Engineer: The target is the bacterial hydrogenase assembly protein HupF: MCLSIPSQVVELHDDGNVTVDTMGVKRTVSCHLLDEALEIGDYVLIHIGFVMNKIDKAAALESLELYKEIVEKLEAEENA

The starting antibody Fv, with its heavy chain (HC) and light chain (LC) each numbered sequentially, is: VH: EVTLKESGPALVKPTQTLTLTCTFSGFSLDEMYTAVGWIRQPPGKALEWLANIYIKDMKVYNPSLKNRLTISKDTSKNQVVLTMTNMDPVDTATYYCARQADDTLTVWGQGTMVTVSS VL: DIQMTQSPSSLSASVGDRVTITCLASEDILISLAWYQQKPGKAPKLLIYAAAFLASGVPSRFSGSGSGTDYTLTISSLQPEDFATYYCQQNYNSPLTFGGGTKVEIK

Modelled complex:
């Protein structure tokens, strides 16, 4: 299973960068390595600040549910 | 089994260009999310990431060094080559190549020590 | 660039002690954190990825935790072979950055 957390495009910029939202955390990342256009609402995988590829929405949502469980377990361990 | 090994000169004079080769086996750069990365460590100091190379000749450089670094690959030989221009004594370090999978450096080469002095 | 602040820079402990090493990121890195062990004269070895997942072959006395900006590595019962320097690394954004390291010495 890939441990990359899917991110959703929330803003397109004139310089070819995009802002993504990953479980409530926003960052601006480069799309210069991607050979297809992105739209607001698209899901992507990011590697070290660069969009690697676009992914299917259903697959992204399934993966995000898994990562939410992982984060919840980590937060519970800190509070225990 | 995944292995990587660095090769290149142990001694480089200031202003020269360093060329390092990483020869690897047990994986392919034709896989998504797999990279070969270069990391250096000056004696007694912390690790510093230099560059990664991925599928489709995708390359990412440390921006502090990007004007000095070039990374390339030869998939027929399972090799990655790093060049670093205008070497200076502060660049004296052990240089490692490593396999990056899912954004972690999962297997490291043994490292090669490069000394920059006159 | 994301700064990784690691503490302590060194520590001494006895065999059997619980050891905790902390790593603070300058911004939220969404559990995109790895821990490496480096013994003198050797290459680093991956211990933990995604903040808490043990790499293959790593003893269960090693554990990682944290989220957001604050992360910890714990060795539940220190062994003589755990003498090493430990580094955290974020892989959330370029450039990849490492903490300054924590040298663990066994009394």
């Amino acid at each position: 299973m890939c441990l990359s957390i899917p991110s959703q495009v929330v803003e397109l910029h004139d310089d070819g960068n995009v802002t993504v939202d990953t479980m409530g955390v926003k960052r601006t990342v480069s799309c210069h390595l991607l050979d297809e256009a992105l739209e607001i609402g698209d899901y992507v995988l990011i590697h070290i600040g660069f969009v690697m590829n676009k992914i299917d929405k259903a697959a992204a949502l399934e993966s995000l549910e898994l990562y939410k469980e992982i984060v919840e377990k980590l937060e519970a361990e800190e509070n225990a | 089994e995944v292995t990587l090994k660095e090769s290149g000169p142990a001694l480089v004079k200031p202003t020269q260009t360093l060329t390092l080769t990483c020869t690897f086996s047990g994986f392919s750069l034709d896989e998504m999310y797999t990279a070969v990365g270069w990391i250096r460590q000056p004696p007694g100091k912390a690790l510093e990431w230099l560059a990664n190379i991925y599928i489709k000749d995708m390359k990412v450089y440390n921006p502090s060094l990007k004007n000095r670094l070039t990374i390339s690959k030869d998939t027929s030989k399972n090799q990655v080559v790093l060049t670093m221009t205008n070497m200076d004594p502060v660049d004296t370090a052990t240089y490692y190549c490593a396999r990056q999978a899912d954004d972690t450096l999962t297997v490291w080469g043994q490292g090669t020590m490069v000394t920059v002095s006159s | 660039d994301i700064q990784m602040t690691q503490s302590p820079s060194s520590l001494s402990a006895s065999v059997g002690d619980r050891v905790t090493i902390t790593c603070l990121a300058s911004e939220d890195i969404l559990i995109s954190l790895a821990w490496y062990q480096q013994k003198p004269g050797k290459a680093p070895k991956l211990l933990i990825y995604a903040a808490a997942f043990l790499a293959s072959g790593v003893p269960s006395r090693f554990s990682g935790s944290g989220s957001g900006t604050d992360y910890t590595l714990t060795i539940s019962s220190l062994q003589p072979e755990d003498f090493a320097t430990y580094y955290c690394q974020q892989n959330y954004n370029s450039p990849l950055t490492f903490g300054g390291g924590t040298k663990v010495e066994i009394k």

Analyst: Every structure and outcome here is a model's prediction, not an experimental measurement.

Engineer: The first design is HC M32S with LC S94Q. HC M32 rests against target N53, while LC S94 touches target I48 and shares a backbone hydrogen bond with it. Do the edits improve predicted recognition?

Analyst: No, predicted recognition worsens. No reliable pose emerges, so contacts cannot show which edit is responsible. The starting design remains the parent.

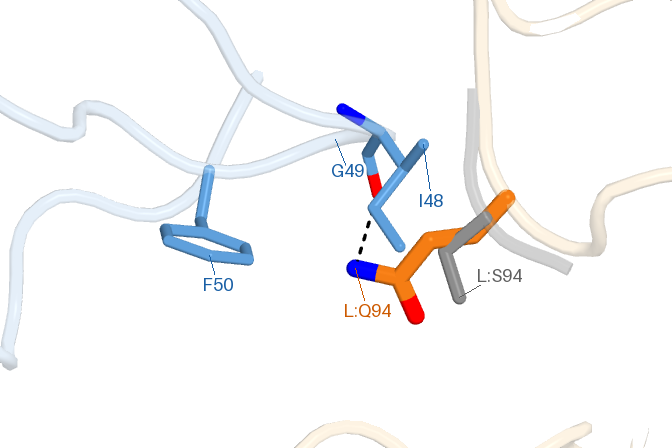
LC S94Q near target I48, G49 and F50, with the old side chain gray, the new one orange and target residues blue. Here and below, any dashes link polar atoms that lie close in one sampled model; only those that persist from model to model count as bonds in the text.

Engineer: Take HC Y54F with LC Y92V. HC Y54 contacts target M52, and LC Y92 lies against target R27, hydrogen bonding through both backbone and side chain. Do these edits disrupt the modelled association?

Analyst: No, modelled association is about the same, and the parent stays. HC F54 still meets target M52, and LC V92 keeps only the backbone bond to target R27. Neither tyrosine hydroxyl seems essential.

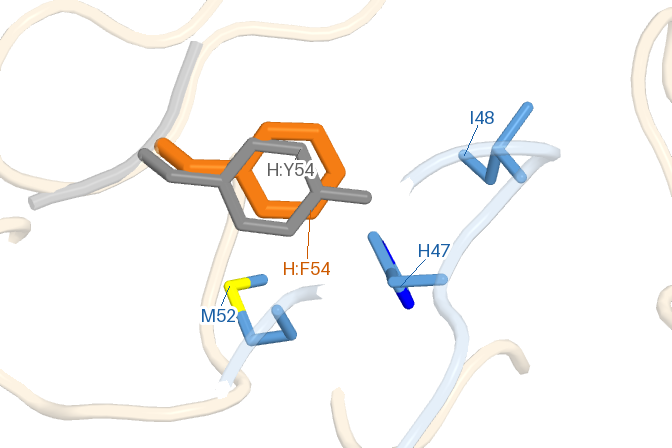
HC Y54F beside target H47, I48 and M52.

Engineer: LC L96, in CDR-L3, sits against target I48. Is the LC L96W variant predicted to bind less or more avidly than the parent?

Analyst: Far less avidly, by prediction, and it has no dependable pose. Tryptophan is probably too bulky for the space leucine occupies beside target I48.

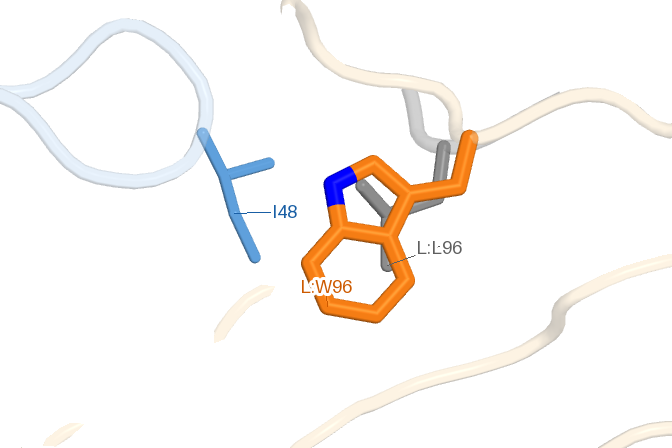
LC L96W beside target I48.

Engineer: HC Y54L with LC Y92W replaces the same tyrosines that contact target M52 and R27, respectively. Does this pair improve computed recognition?

Analyst: Yes, computed recognition improves greatly, and this becomes the parent. HC L54 meets target F50. LC W92 keeps the backbone bond to target R27 and spreads across T22, V25 and R27. HC K56 and M58 gain contacts with target L33 and F50, respectively, though some packing on target N53 and I48 is lost. The broad indole and a resettled CDR-H2 may bury more nonpolar surface, but neither edit can be credited alone.

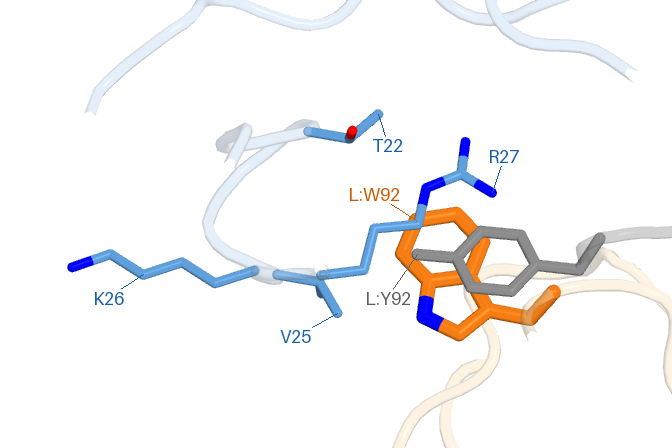
LC Y92W with target T22, V25, K26 and R27.

Engineer: Next is HC Q100I with LC Y49K. HC Q100, in CDR-H3, contacts target I48, and the framework residue LC Y49 contacts target L3. Is association predicted to be disrupted?

Analyst: No, predicted association is promoted, and both edits carry forward. The contacts don't explain it: HC I100 only grazes target H47 and I48, LC K49 has no lasting partner, and HC D102 and D103 stop packing against target H47.

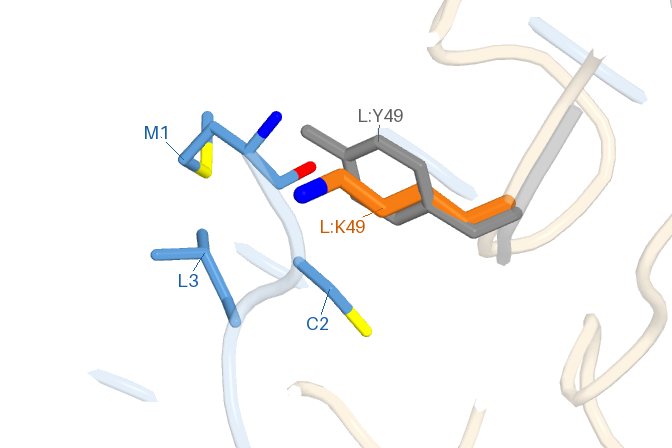
LC Y49K near target M1, C2 and L3.

Engineer: Consider HC Y33G/N52S. HC Y33 lies against target H47 and M52 and hydrogen bonds to N53, while HC N52 touches target I48. Is the variant expected to bind less or more avidly?

Analyst: Less avidly, in the model. HC G33 scarcely reaches target M52, and HC S52 holds no consistent contact. Losing the aromatic ring and its hydrogen bond is a plausible cause, although the other edit may contribute.

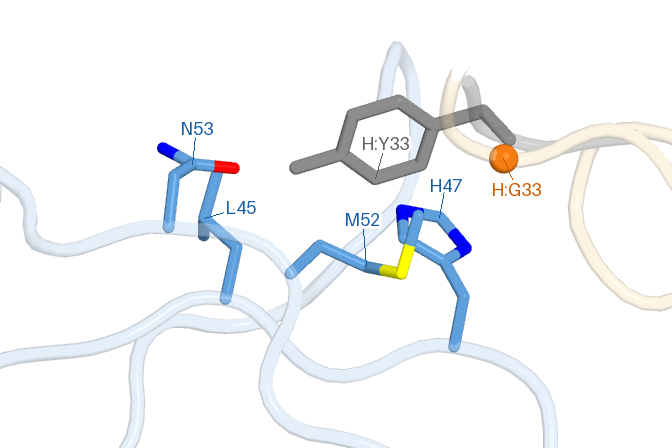
HC Y33G with target L45, H47, M52 and N53.

Engineer: What about HC D103I with LC I31Y? HC D103 hydrogen bonds to target H47 and the backbone of I48, which it also packs against. LC I31 touches target I5 and V71. Does predicted recognition improve?

Analyst: No, predicted recognition worsens sharply, and the pose shifts. HC I103 makes no stable contact, and HC Y33 loses its hold on target H47 and N53. LC Y31 keeps target V71 and hydrogen bonds to E75. The missing aspartate bonds, the larger light-chain residue or both could be displacing the binder.

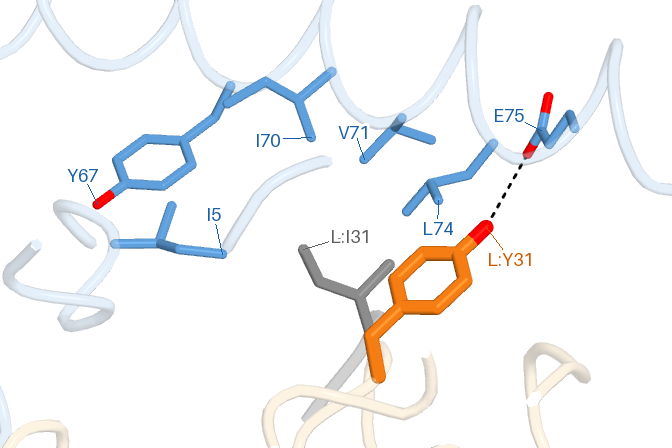
LC I31Y among target I5, Y67, I70, V71, L74 and E75.

Engineer: Now LC K49Y/W92D. LC K49 has no regular partner, while LC W92 covers target T22, V25 and R27 and bonds to R27 through its backbone. Does this disrupt the computed association?

Analyst: Yes, computed association is severely disrupted. LC Y49 just brushes target C2. LC D92 keeps the backbone bond and adds a salt bridge to target R27, but the packing is gone. An exposed charge pair probably cannot repay the loss of the indole's coverage, though the change at LC 49 may also cost something.

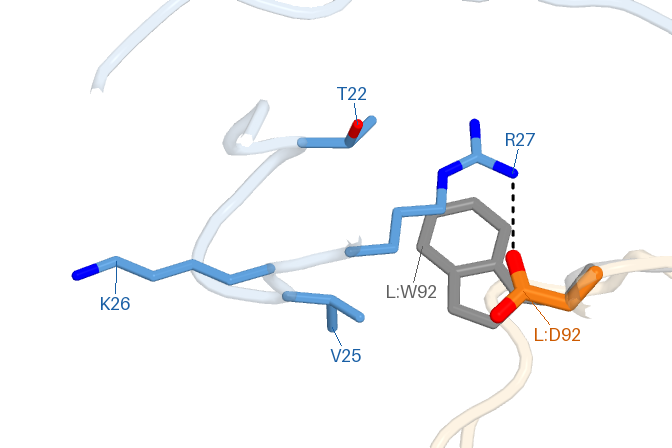
LC W92D with target T22, V25, K26 and R27.

Engineer: HC Y33E/T34A changes the tyrosine that engages target H47, M52 and N53, and a threonine that only skims H47. Should we expect it to bind less or more avidly than the parent?

Analyst: Less avidly is the prediction. Neither new residue keeps a target contact, the pose moves, and HC L54 trades target I48 and F50 for H47. This again suggests that HC Y33 helps seat the heavy chain, though neither design changes it alone.

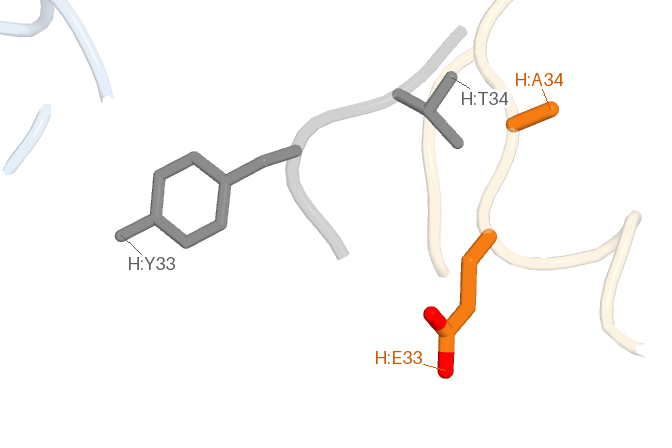
HC Y33E/T34A, with the old binder laid onto the new pose and no target residue close enough to draw.

Engineer: HC D102, in CDR-H3, makes only glancing contact with target C2. Does HC D102I confer improved recognition in the model?

Analyst: No, modelled recognition worsens, even though HC I102 packs against target L3 and its backbone bonds to H47. Elsewhere, LC S65 exchanges bonds to the backbone of target L74 and E78 for one to the E78 side chain. The contacts give no clear reason; perhaps aspartate better suits the loop's shape or exposure to water.

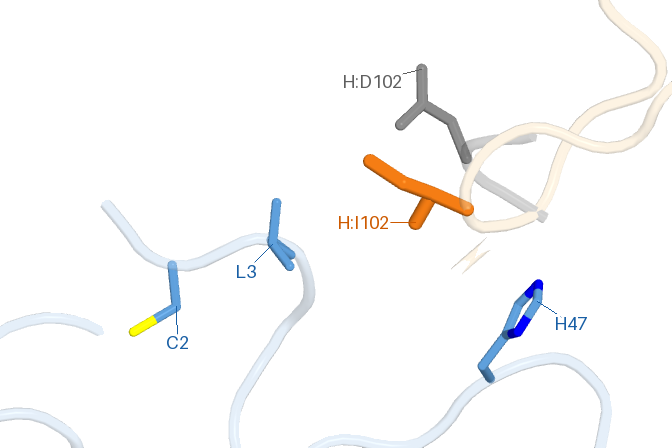
HC D102I near target C2, L3 and H47.

Engineer: In the current parent, LC S94 in CDR-L3 has no persistent target contact. Is LC S94Y predicted to disrupt association?

Analyst: No, predicted association is promoted, and this is the new parent. LC Y94 lies against target I48 and G49 and hydrogen bonds to the I48 backbone. HC A35 and I100 also close in on target I48, although HC D103 loses its bond to H47. Tyrosine likely helps enclose this target loop, offering both a ring for packing and a polar group for its backbone.

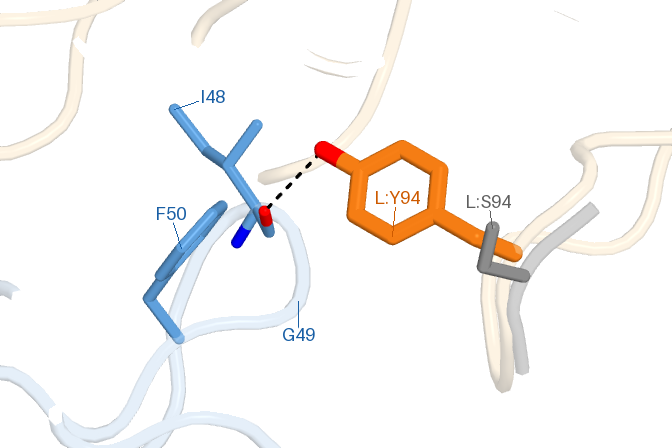
LC S94Y with target I48, G49 and F50.

Engineer: LC A51, in CDR-L2, lightly touches L74 on a target helix. Is the LC A51K variant computed to bind less or more avidly?

Analyst: Less avidly, as computed. LC K51 packs against target L74 and forms a salt bridge with E78. However, LC I31 loses target V71, LC S65 its bond to target E78, and LC G66 its backbone bond with target L74. The longer side chain seems to unsettle its neighbours' fit along the helix.

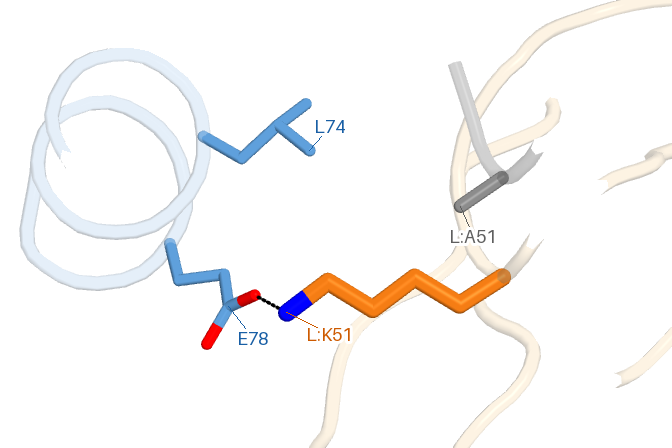
LC A51K beside target L74 and E78.

Engineer: Take HC I100A with LC N93H. HC I100 now rests on target I48, and LC N93 grazes target R27, T28 and V29. Does the pair improve predicted recognition?

Analyst: No, predicted recognition worsens. LC H93 gains a hydrogen bond to the backbone of target T28, but HC A100 hardly reaches target I48. Thinner packing there may outweigh the new bond, though the two effects are not separated.

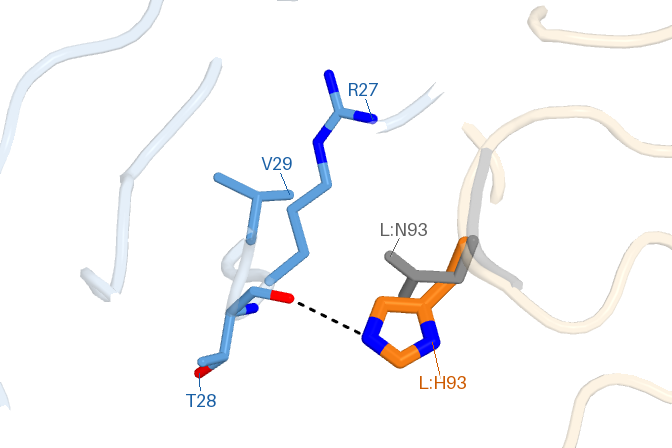
LC N93H along target R27, T28 and V29.

Engineer: In HC T34L/D102I, both old residues make only faint contact, HC T34 with target I48 and HC D102 with target M1, C2 and L3. Is the modelled association disrupted?

Analyst: Yes, modelled association is heavily disrupted. HC L34 merely brushes target H47, and HC I102 brushes target L3 and H47. HC A35 loses target I48, although HC D103 gains contacts with H47 and I48. HC D102I was unfavorable alone, and the leucine may add crowding, but the different parents make that uncertain.

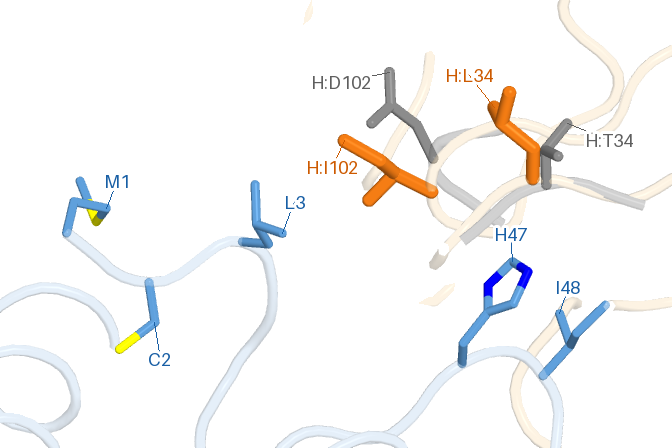
HC T34L/D102I near target M1, C2, L3, H47 and I48.

Engineer: What about LC D28W/A50I? LC D28 contacts target V25, and LC A50 only just reaches target L74. Is predicted binding less or more avid than the parent's?

Analyst: It is predicted to be less avid. LC I50 picks up target L3, but LC W28 finds no stable partner. Leaving a large nonpolar ring unengaged may be the cost, though either edit could be responsible.

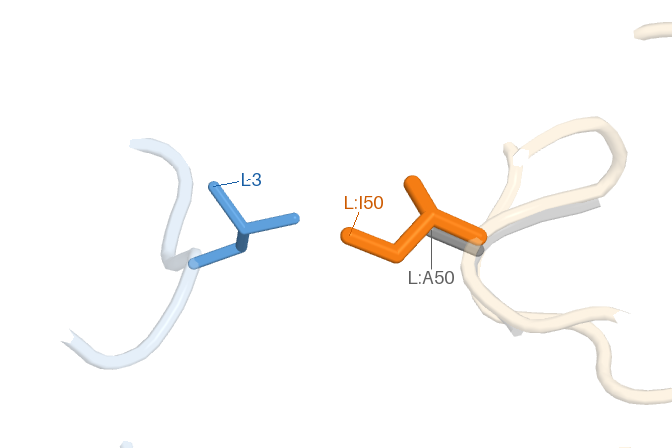
LC A50I beside target L3.

Engineer: Consider HC I100L with LC A51L. HC I100 packs against target I48, and LC A51 skims target L74. Do these edits improve computed recognition?

Analyst: No, computed recognition worsens. Each leucine packs against the same target residue as its predecessor, but HC A35 loses target I48. Altered branching at HC 100 or extra bulk at LC 51 may disturb the fit; the latter would agree with LC A51K.

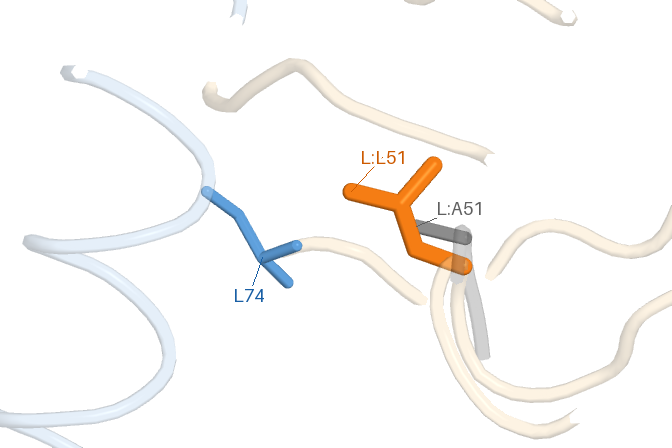
LC A51L beside target L74.

Engineer: Which design ranks best overall?

Analyst: The one carrying HC Y54L/Q100I and LC Y49K/Y92W/S94Y. It is predicted to bind far better than the start, with a confidently modelled interface: VH: EVTLKESGPALVKPTQTLTLTCTFSGFSLDEMYTAVGWIRQPPGKALEWLANILIKDMKVYNPSLKNRLTISKDTSKNQVVLTMTNMDPVDTATYYCARIADDTLTVWGQGTMVTVSS VL: DIQMTQSPSSLSASVGDRVTITCLASEDILISLAWYQQKPGKAPKLLIKAAAFLASGVPSRFSGSGSGTDYTLTISSLQPEDFATYYCQQNWNYPLTFGGGTKVEIK

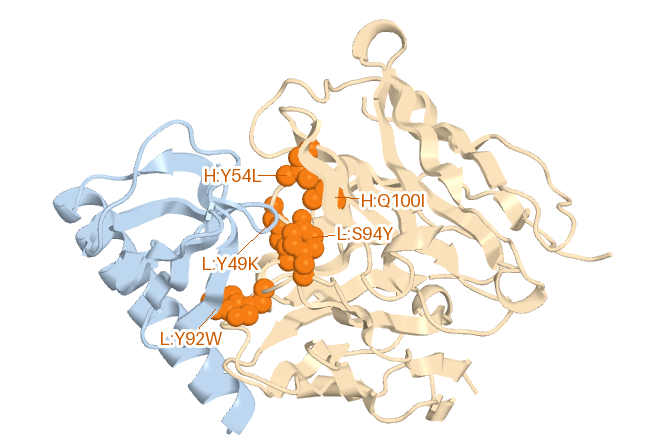
The whole final complex, with the target pale blue, the binder pale orange and side chains that differ from the start as orange spheres.

Engineer: What does this target want from a binder?

Analyst: The predictions favor enclosing target I48 and its neighbours with fitted nonpolar side chains and hydrogen bonds to its backbone. Tyrosine at LC 94 has the clearest support, as a single edit. Paired edits point to leucine at HC 54, isoleucine at HC 100 and aspartate at HC 103. They also favor tyrosine at HC 33 against target H47, M52 and N53, and tryptophan at LC 92 over target V25 and R27. Along the target helix, where LC I31, F53, S65 and G66 make contact, a small residue at LC 51 is preferred.

The predictions disfavor tryptophan at LC 96, isoleucine at HC 102 and designs that remove the ring at HC 33. They also warn against gaining a salt bridge at the expense of existing contacts: the designs that do so at target R27 and E78 both rank below their parents.